Researcher: An exposed phenylalanine lies amid the strands of our target, a DUF4783 domain-containing protein from Ignavibacteria. The binder is a helical minibinder of 82 residues.

Target: MLKKILLTVLTFIFMVNTPLAQDSKDREAQKLFIKIEEGLTSGSVDKFSNYFSGRNYISLSNGTSGYFSSNQSYYVIKDYLSVFQPISFKFTNIVIDSGNPFAAGSLKFNNKGIRGTATVFVTLNFSDNEWRISQITISQY

Starting binder: MEEELIIEFIEELLEKLQKLFEKYEESDDFDDEKLYEDIYQIFTDIMTEFYHKSGANDKLLKEFWKRKQKIKKEVEELIKER

Predicted complex (target, then binder):
């Protein structure tokens, strides 16, 4: 009886801890997406540039495409937003899973007086106990 | 049906990936970085089209994303074995 009770208590403790760790990790991913949303809305890459991975895939509607370091990613996105100036941005979908969270949204922009829209996807990767941006794509459909 | 749209786009994704791999098999070019860039562009284009065709529906996006990520993982493993 005592060994059975001890095993039950250990199993319960393990189960409880696992859900809490997953919930905290998911909330941190959502917080990062909110920071990215704020930055894209205001045209300020500084709002999220500290969260670039060391190597990011970036594909933009101006033809820029490839892998970039965190420093390169900063300037690539900054330059894009200086030309494709945001009017508004909101993530329409935020999908958190155990692997690669992603968010999708519509960017309304002004490019030298011409208004347009683009679809934005952002993917995160979990590395060194924190969420990092691993992919940003901006495409005109 | 939700499943029909997902299957249609998965089939298109697989077709585009197959054509890309056939192109690279005929080449002596081992630039893995260029291959990955071409692969990611295919995924980006398909995901963007699916986003619009699904009406940005959460359930469809989640299901398509799951299947796309499985395919992406399998493709990445195939390239590493090369």
């Amino acid at each position: 009886m005592l060994k059975k009770i001890l095993l039950t208590v250990l199993t319960f403790i393990f189960m409880v801890n696992t859900p809490l760790a997953q919930d905290s990790k998911d909330r941190e991913a959502q917080k990062l997406f909110i920071k990215i949303e704020e930055g894209l809305t205001s045209g300020s890459v500084d709002k999220f540039s500290n969260y670039f991975s060391g190597r990011n895939y970036i594909s933009l509607s101006n033809g820029t495409s490839g892998y970039f370091s965190s420093n390169q990613s900063y300037y690539v996105i900054k330059d894009y937003l200086s030309v494709f100036q945001p009017i508004s941005f909101k993530f329409t979908n935020i999908v958190i899973d155990s692997g690669n969270p992603f968010a999708a949204g519509s960017l309304k922009f002004n490019n030298k007086g011409i208004r347009g829209t683009a679809t934005v996807f952002v993917t995160l990767n979990f590395s060194d106990n924190e969420w990092r941006i691993s992919q940003i794509t901006i495409s005109q459909y | 049906m939700e499943e029909e749209l997902i299957i249609e786009f998965i089939e298109e994704l697989l077709e585009k990936l197959q054509k890309l791999f056939e192109k690279y098999e005929e080449s002596d070019d081992f630039d893995d970085e260029k291959l990955y860039e071409d692969i990611y562009q295919i995924f980006t284009d398909i995901m963007t089209e699916f986003y619009h065709k699904s009406g940005a529906n959460d359930k469809l996006l989640k299901e398509f994303w799951k299947r796309k990520q499985k395919i992406k993982k399998e493709v990445e493993e195939l390239i590493k074995e090369r």

How do they meet?

Modeller: Every structure and binding effect here, however plausible, is predicted rather than measured. Binder helix 2 crosses the target's sheet from R55 and Y67 to Y141. Binder M47 and helix 3's W65 meet that phenylalanine, target F102.

Researcher: Do binder edits T44->S and K66->E make the association less stable?

Modeller: No, predicted stability is about the same. Without threonine's methyl, helix 2's S44 only grazes target T137, while helix 3's E66 brushes the target's D97 loop. Neither edit stays.

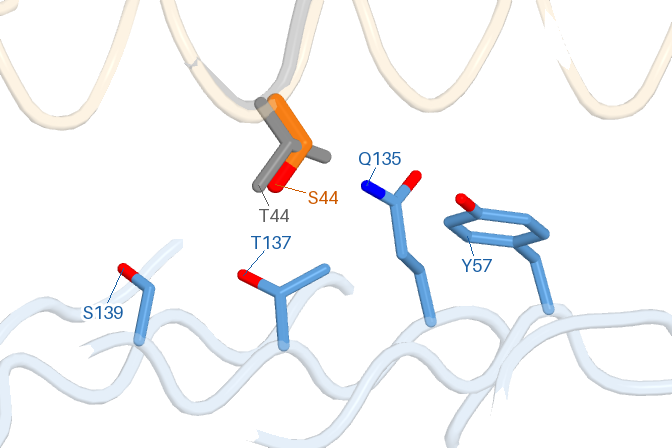
T44->S with target T137 and S139, showing the old side chain gray, the new orange and the target blue. Throughout, dashed lines are the polar contacts of just the one model drawn; the description keeps to bonds found in a majority of the models.

Researcher: Does E33->I make this a weaker binder?

Modeller: No, modelled binding is unchanged. This helix 2 residue trades a salt bridge with target R55 for slight contact with Y67, so that bridge seems dispensable. E33 stays.

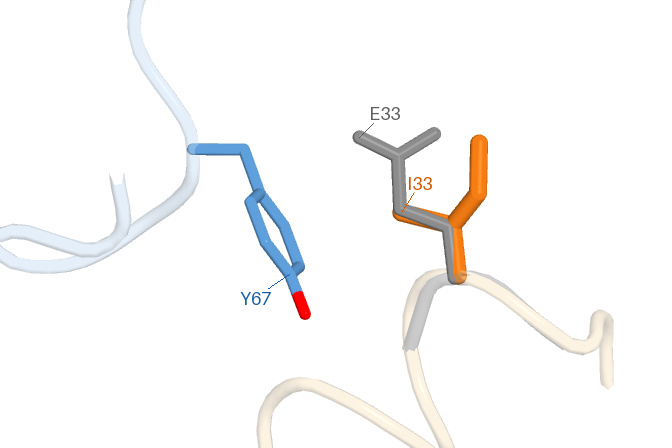
E33->I with target Y67.

Researcher: Y40->M, T44->S and M47->F: keep or toss?

Modeller: Keep; predicted binding improves, making this the running best. In helix 2, flexible M40 inherits the tyrosine's contacts with target Y57 and Y67, while S44 touches the sheet lightly. F47, like the methionine, meets target F102 and F121. Ring-to-ring packing may help, but no edit is isolated.

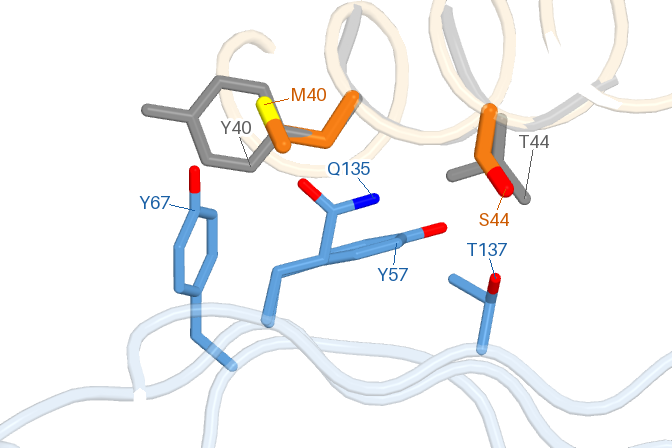
Y40->M and T44->S with target Y57, Y67 and T137.

Researcher: Would E33->G bind weaker than the running best, or stronger?

Modeller: Probably neither; they are predicted roughly equal. E33 now only skims target R55, so glycine has little to lose. It is not adopted.

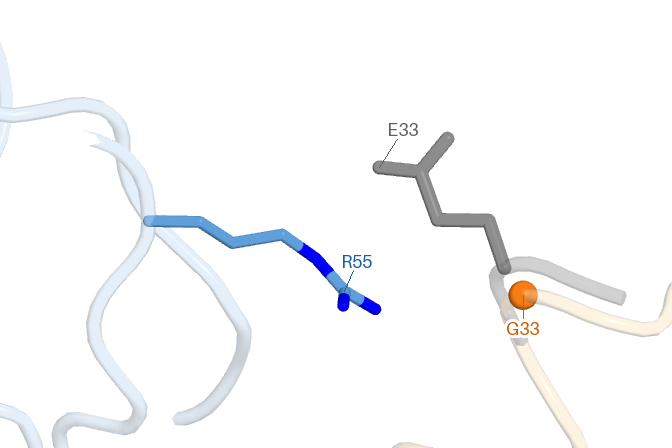
E33->G with target R55.

Researcher: Do W65->F and K70->E destabilize the complex?

Modeller: No, computed stability is similar, and neither is kept. F65 lacks tryptophan's hydrogen bond to the target N100 backbone but still covers F102. Helix 3's E70 reaches target F12 and N17, outside the main site, without evident benefit.

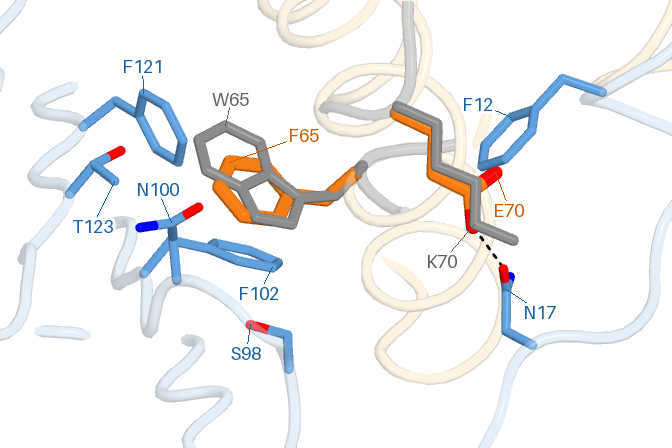
W65->F and K70->E with target F12, N17, N100 and F102.

Researcher: Do Y36->V and L61->M weaken binding?

Modeller: Yes, it is predicted far weaker, with no reliable placement of the binder. Helix 2's Y36 grazed target Y67, and helix 3's L61 rested against N93. Either edit could be responsible; both go.

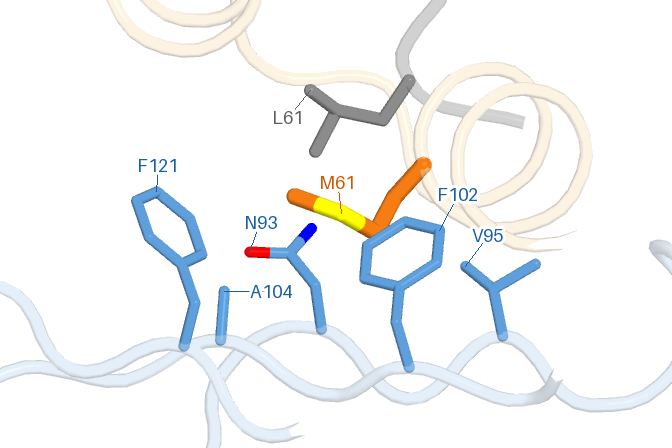
L61->M with target N93 and F102, overlaid on the earlier pose.

Researcher: Y36->E: keep or toss?

Modeller: Keep; modelled binding improves. A ring that hardly reached target Y67 becomes a carboxylate paired with R55. That salt bridge likely explains the gain, and E36 joins the running best.

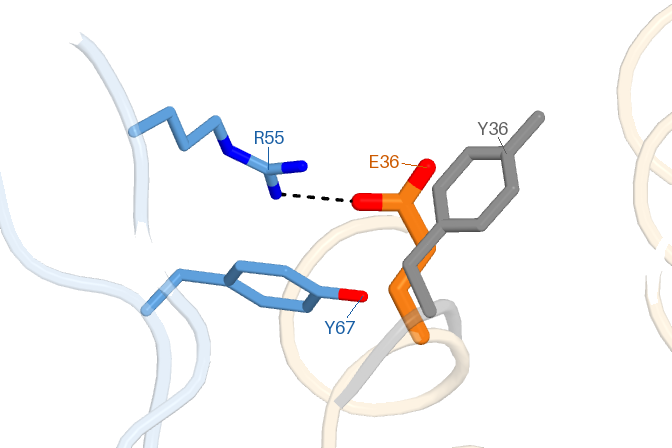
Y36->E with target R55 and Y67.

Researcher: Would Q18->K bind weaker or stronger?

Modeller: Roughly equally, by prediction. Neither side chain at this helix 1 position makes lasting target contact, and Q18 stays.

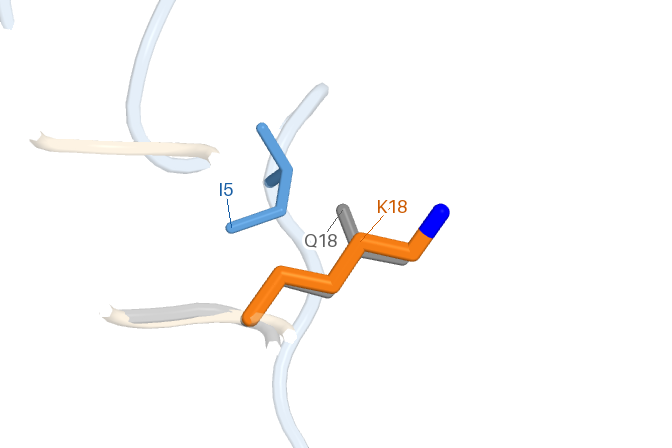
Q18->K with target I5.

Researcher: Do E36->A and L61->Y make the association less stable?

Modeller: Yes, far less in the prediction, which finds no dependable arrangement. Alanine cannot pair with target R55, and tyrosine may crowd leucine's place beside N93. Their effects are inseparable, and both go.

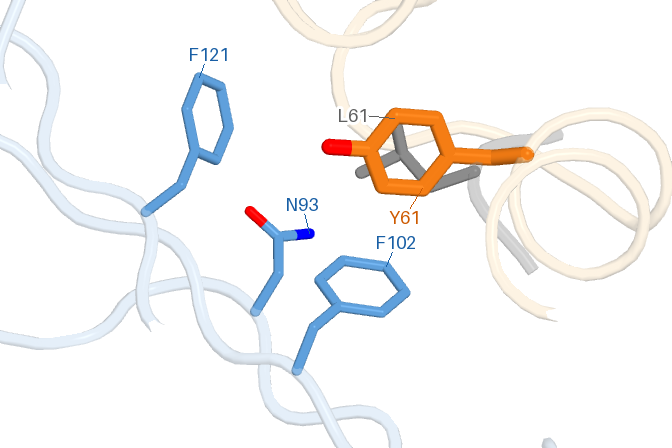
L61->Y with target N93 and F102, overlaid on the earlier pose.

Researcher: Do Q41->W, T48->V and L61->K make a weaker binder?

Modeller: Yes, predicted weaker, so they are dropped. Helix 2's Q41 hydrogen-bonded to target Y57 and S65, which tryptophan merely brushes. V48 retains threonine's contact with target F121, but charged K61 scarcely reaches N93. The binder shifts, and H52 loses its hydrogen bond to target T119.

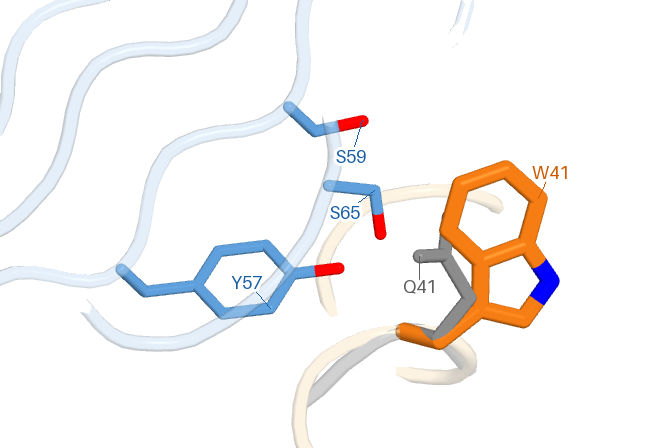
Q41->W with target Y57, S59 and S65.

Researcher: Q41->Y, E49->N and K62->R: keep or toss?

Modeller: Either; predicted binding is unaffected, so the running best stands. Y41 retains only the backbone hydrogen bond to target Y57, and N49 loses a faint contact with Y141. Helix 3's R62 stays against target V95 and adds a salt bridge to D97, perhaps compensating.

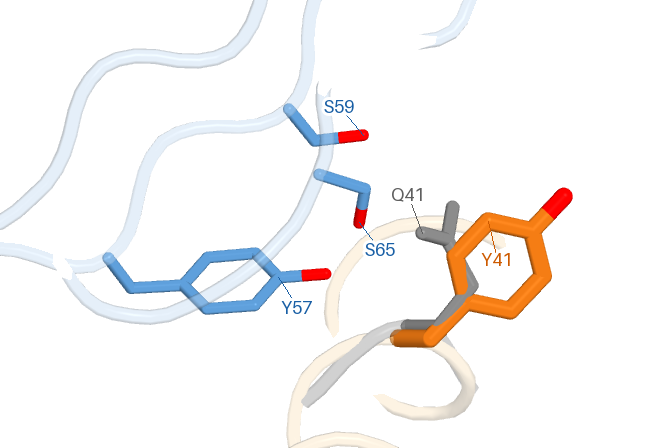
Q41->Y with target Y57, S59 and S65.

Researcher: Would E37->N, E49->P and A56->S bind weaker or stronger?

Modeller: Weaker, the prediction says, so none stays. Shorter N37 loosens the packing against target G66 and Y67. P49 meets target Y141, but proline may distort helix 2, and binder F47 loses target F102. In the loop, S56 preserves the backbone hydrogen bond to target N93.

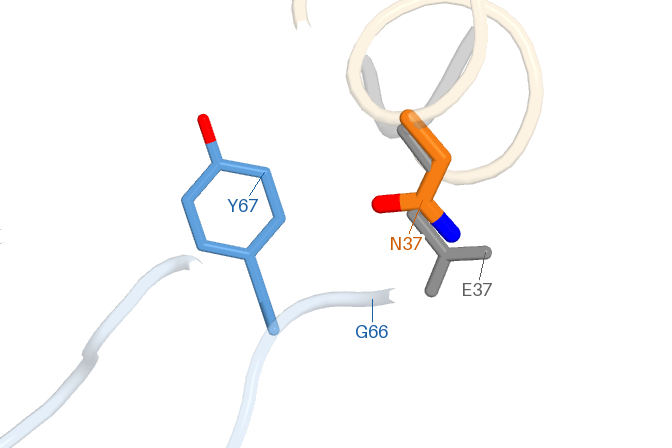
E37->N with target G66 and Y67.

Researcher: Does W65->F alone destabilize the complex?

Modeller: No, modelled stability barely changes, and W65 stays. The smaller ring gives up the hydrogen bond to target N100 and contact with T123, but binder L61 now reaches target F102, possibly offsetting that.

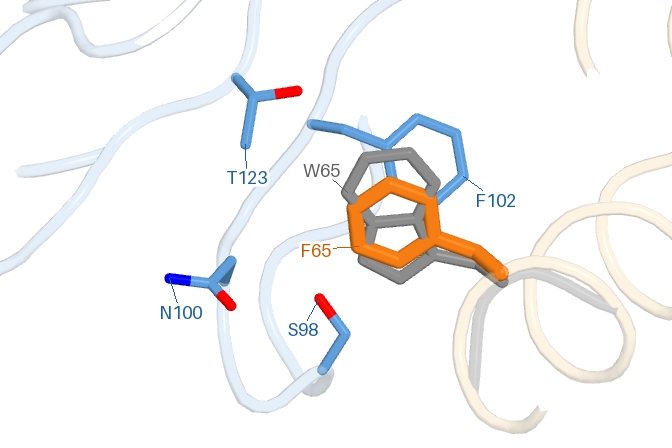
W65->F with target N100, F102 and T123.

Researcher: Do Q41->N and K62->W weaken binding?

Modeller: Yes, greatly, as predicted; both go. N41 still hydrogen-bonds to target Y57 and S65, though the backbone bond is lost. Bulky W62 lies against target V95 and D97 without lysine's positive charge. These contacts do not explain so large a drop.

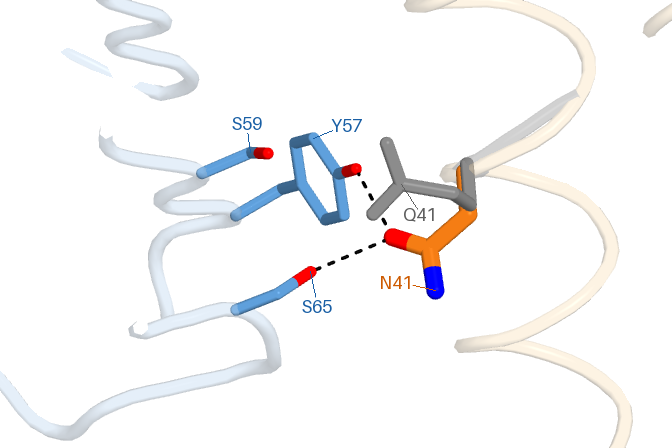
Q41->N with target Y57, S59 and S65.

Researcher: T48->G and K62->S: keep or toss?

Modeller: Toss; computed binding worsens. Both shrink, leaving G48 hardly touching target F121 and S62 only skimming V95 and D97. Lost packing is a likely cause, and glycine may also loosen helix 2.

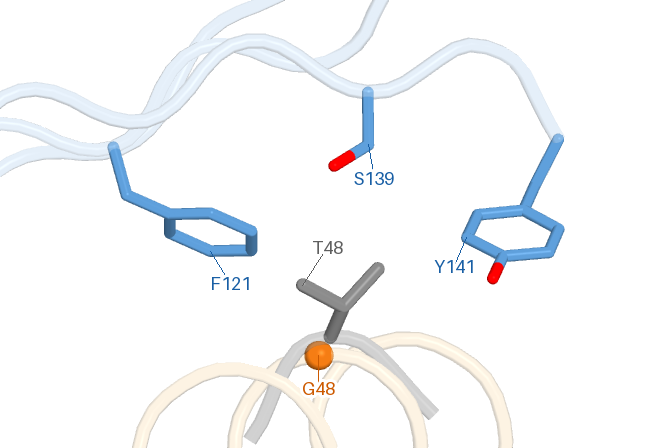
T48->G with target F121, S139 and Y141.

Researcher: Would E37->K, A56->M and K62->R bind weaker or stronger?

Modeller: Weaker, in the model, so they are discarded. K37 reverses a charge and moves from target Y67 toward S65, retaining G66. M56 keeps its backbone bond to target N93, and R62 remains against V95. R62 was tolerated earlier, which casts suspicion on the other two.

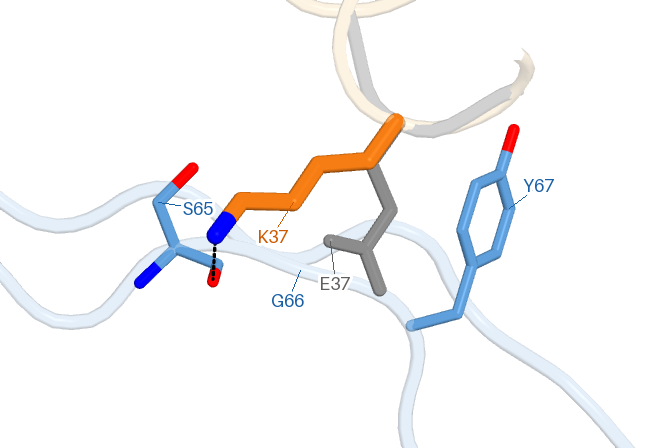
E37->K with target S65, G66 and Y67.

Researcher: Do M40->R, K62->Y and K66->E make the association less stable?

Modeller: Yes, predicted stability falls sharply, leaving no trustworthy pose, and all go. Arginine brings charge where methionine lay against target Y57 and Y67. The other edits remove positive charge near target D97. Any could contribute.

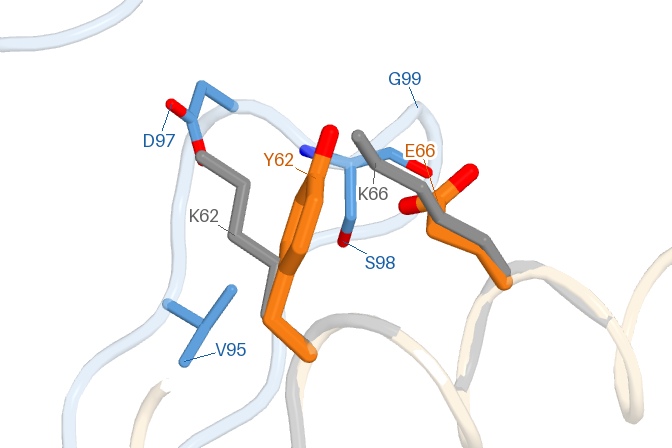
K62->Y and K66->E with target V95 and D97, overlaid on the earlier pose.

Researcher: Do T48->I and W65->F make a weaker binder?

Modeller: No, a stronger one by prediction, and both enter the running best. Where threonine met target F121, the larger, nonpolar I48 spans T119, T137, S139 and Y141. F65 loses the hydrogen bond to target N100 but packs against N100, F102, F121 and T123. Since W65->F alone was neutral, isoleucine probably drives the gain, alone or with F65.

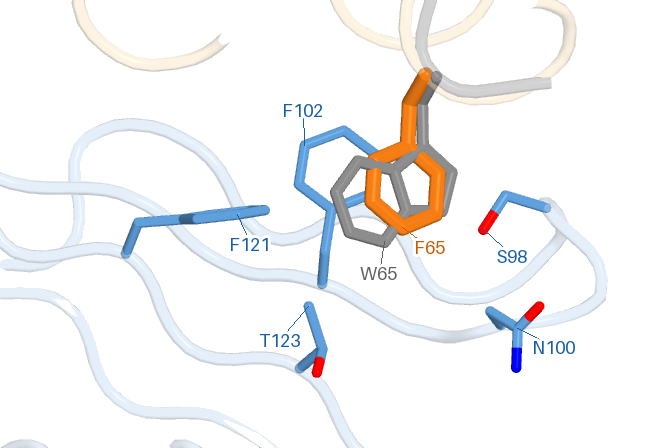
W65->F with target N100, F102, F121 and T123.

Researcher: Q18->K, E33->I and E36->L: keep or toss?

Modeller: Toss; predicted binding is far worse, with no credible docking. Binder Q18 and E33 had no lasting contacts, and those edits were each neutral earlier. That implicates leucine, which cannot replace E36's salt bridge with target R55.

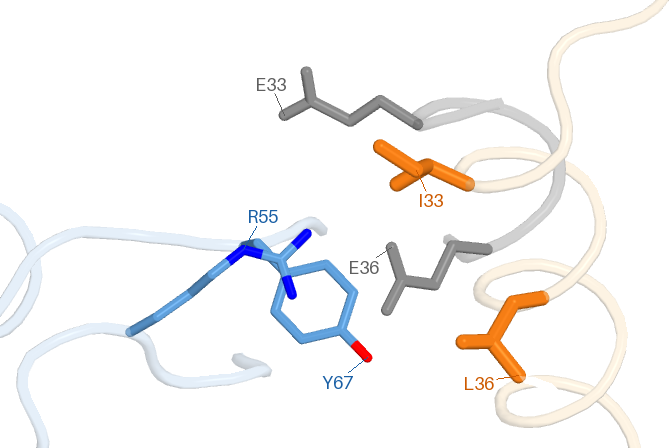
E36->L and E33->I with target R55 and Y67, overlaid on the earlier pose.

Researcher: Which design is best overall?

Modeller: The one carrying Y36->E, Y40->M, T44->S, M47->F, T48->I and W65->F. It is predicted to bind far better than the start, with a confidently modelled interface.

Final binder: MEEELIIEFIEELLEKLQKLFEKYEESDDFDDEKLEEDIMQIFSDIFIEFYHKSGANDKLLKEFFKRKQKIKKEVEELIKER

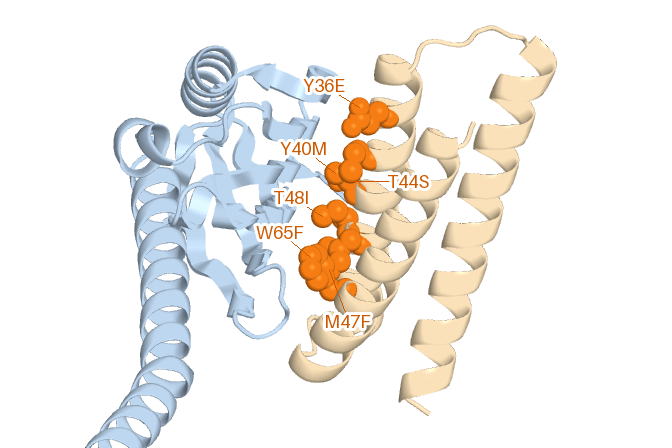
The whole final complex, target pale blue and binder pale orange, with changed side chains as orange spheres.

Researcher: What does this target want from a binder?

Modeller: The predictions favor nonpolar packing across its sheet, edged by polar contacts. That means aromatic rings at binder 47 and 65 against target F102 and F121, isoleucine at 48 toward T119 and Y141, and methionine at 40 against Y57 and Y67. Glutamate at binder 36 pairs with target R55, glutamate at 37 lies along G66 and Y67, and a long basic residue at 62 suits V95 and D97.

Binder Q41, S44, Y51, H52 and D58 supply hydrogen bonds to target Y57, T137, T92, T119 and N93, respectively. Binder positions 18 and 33 appear tolerant.

The predictions argue against aliphatic residues at binder 36, replacing L61 or E37, glycine at 48, proline at 49, arginine at 40, and aromatic or small residues at 62. Those warnings all come from combined edits, so individual blame remains uncertain.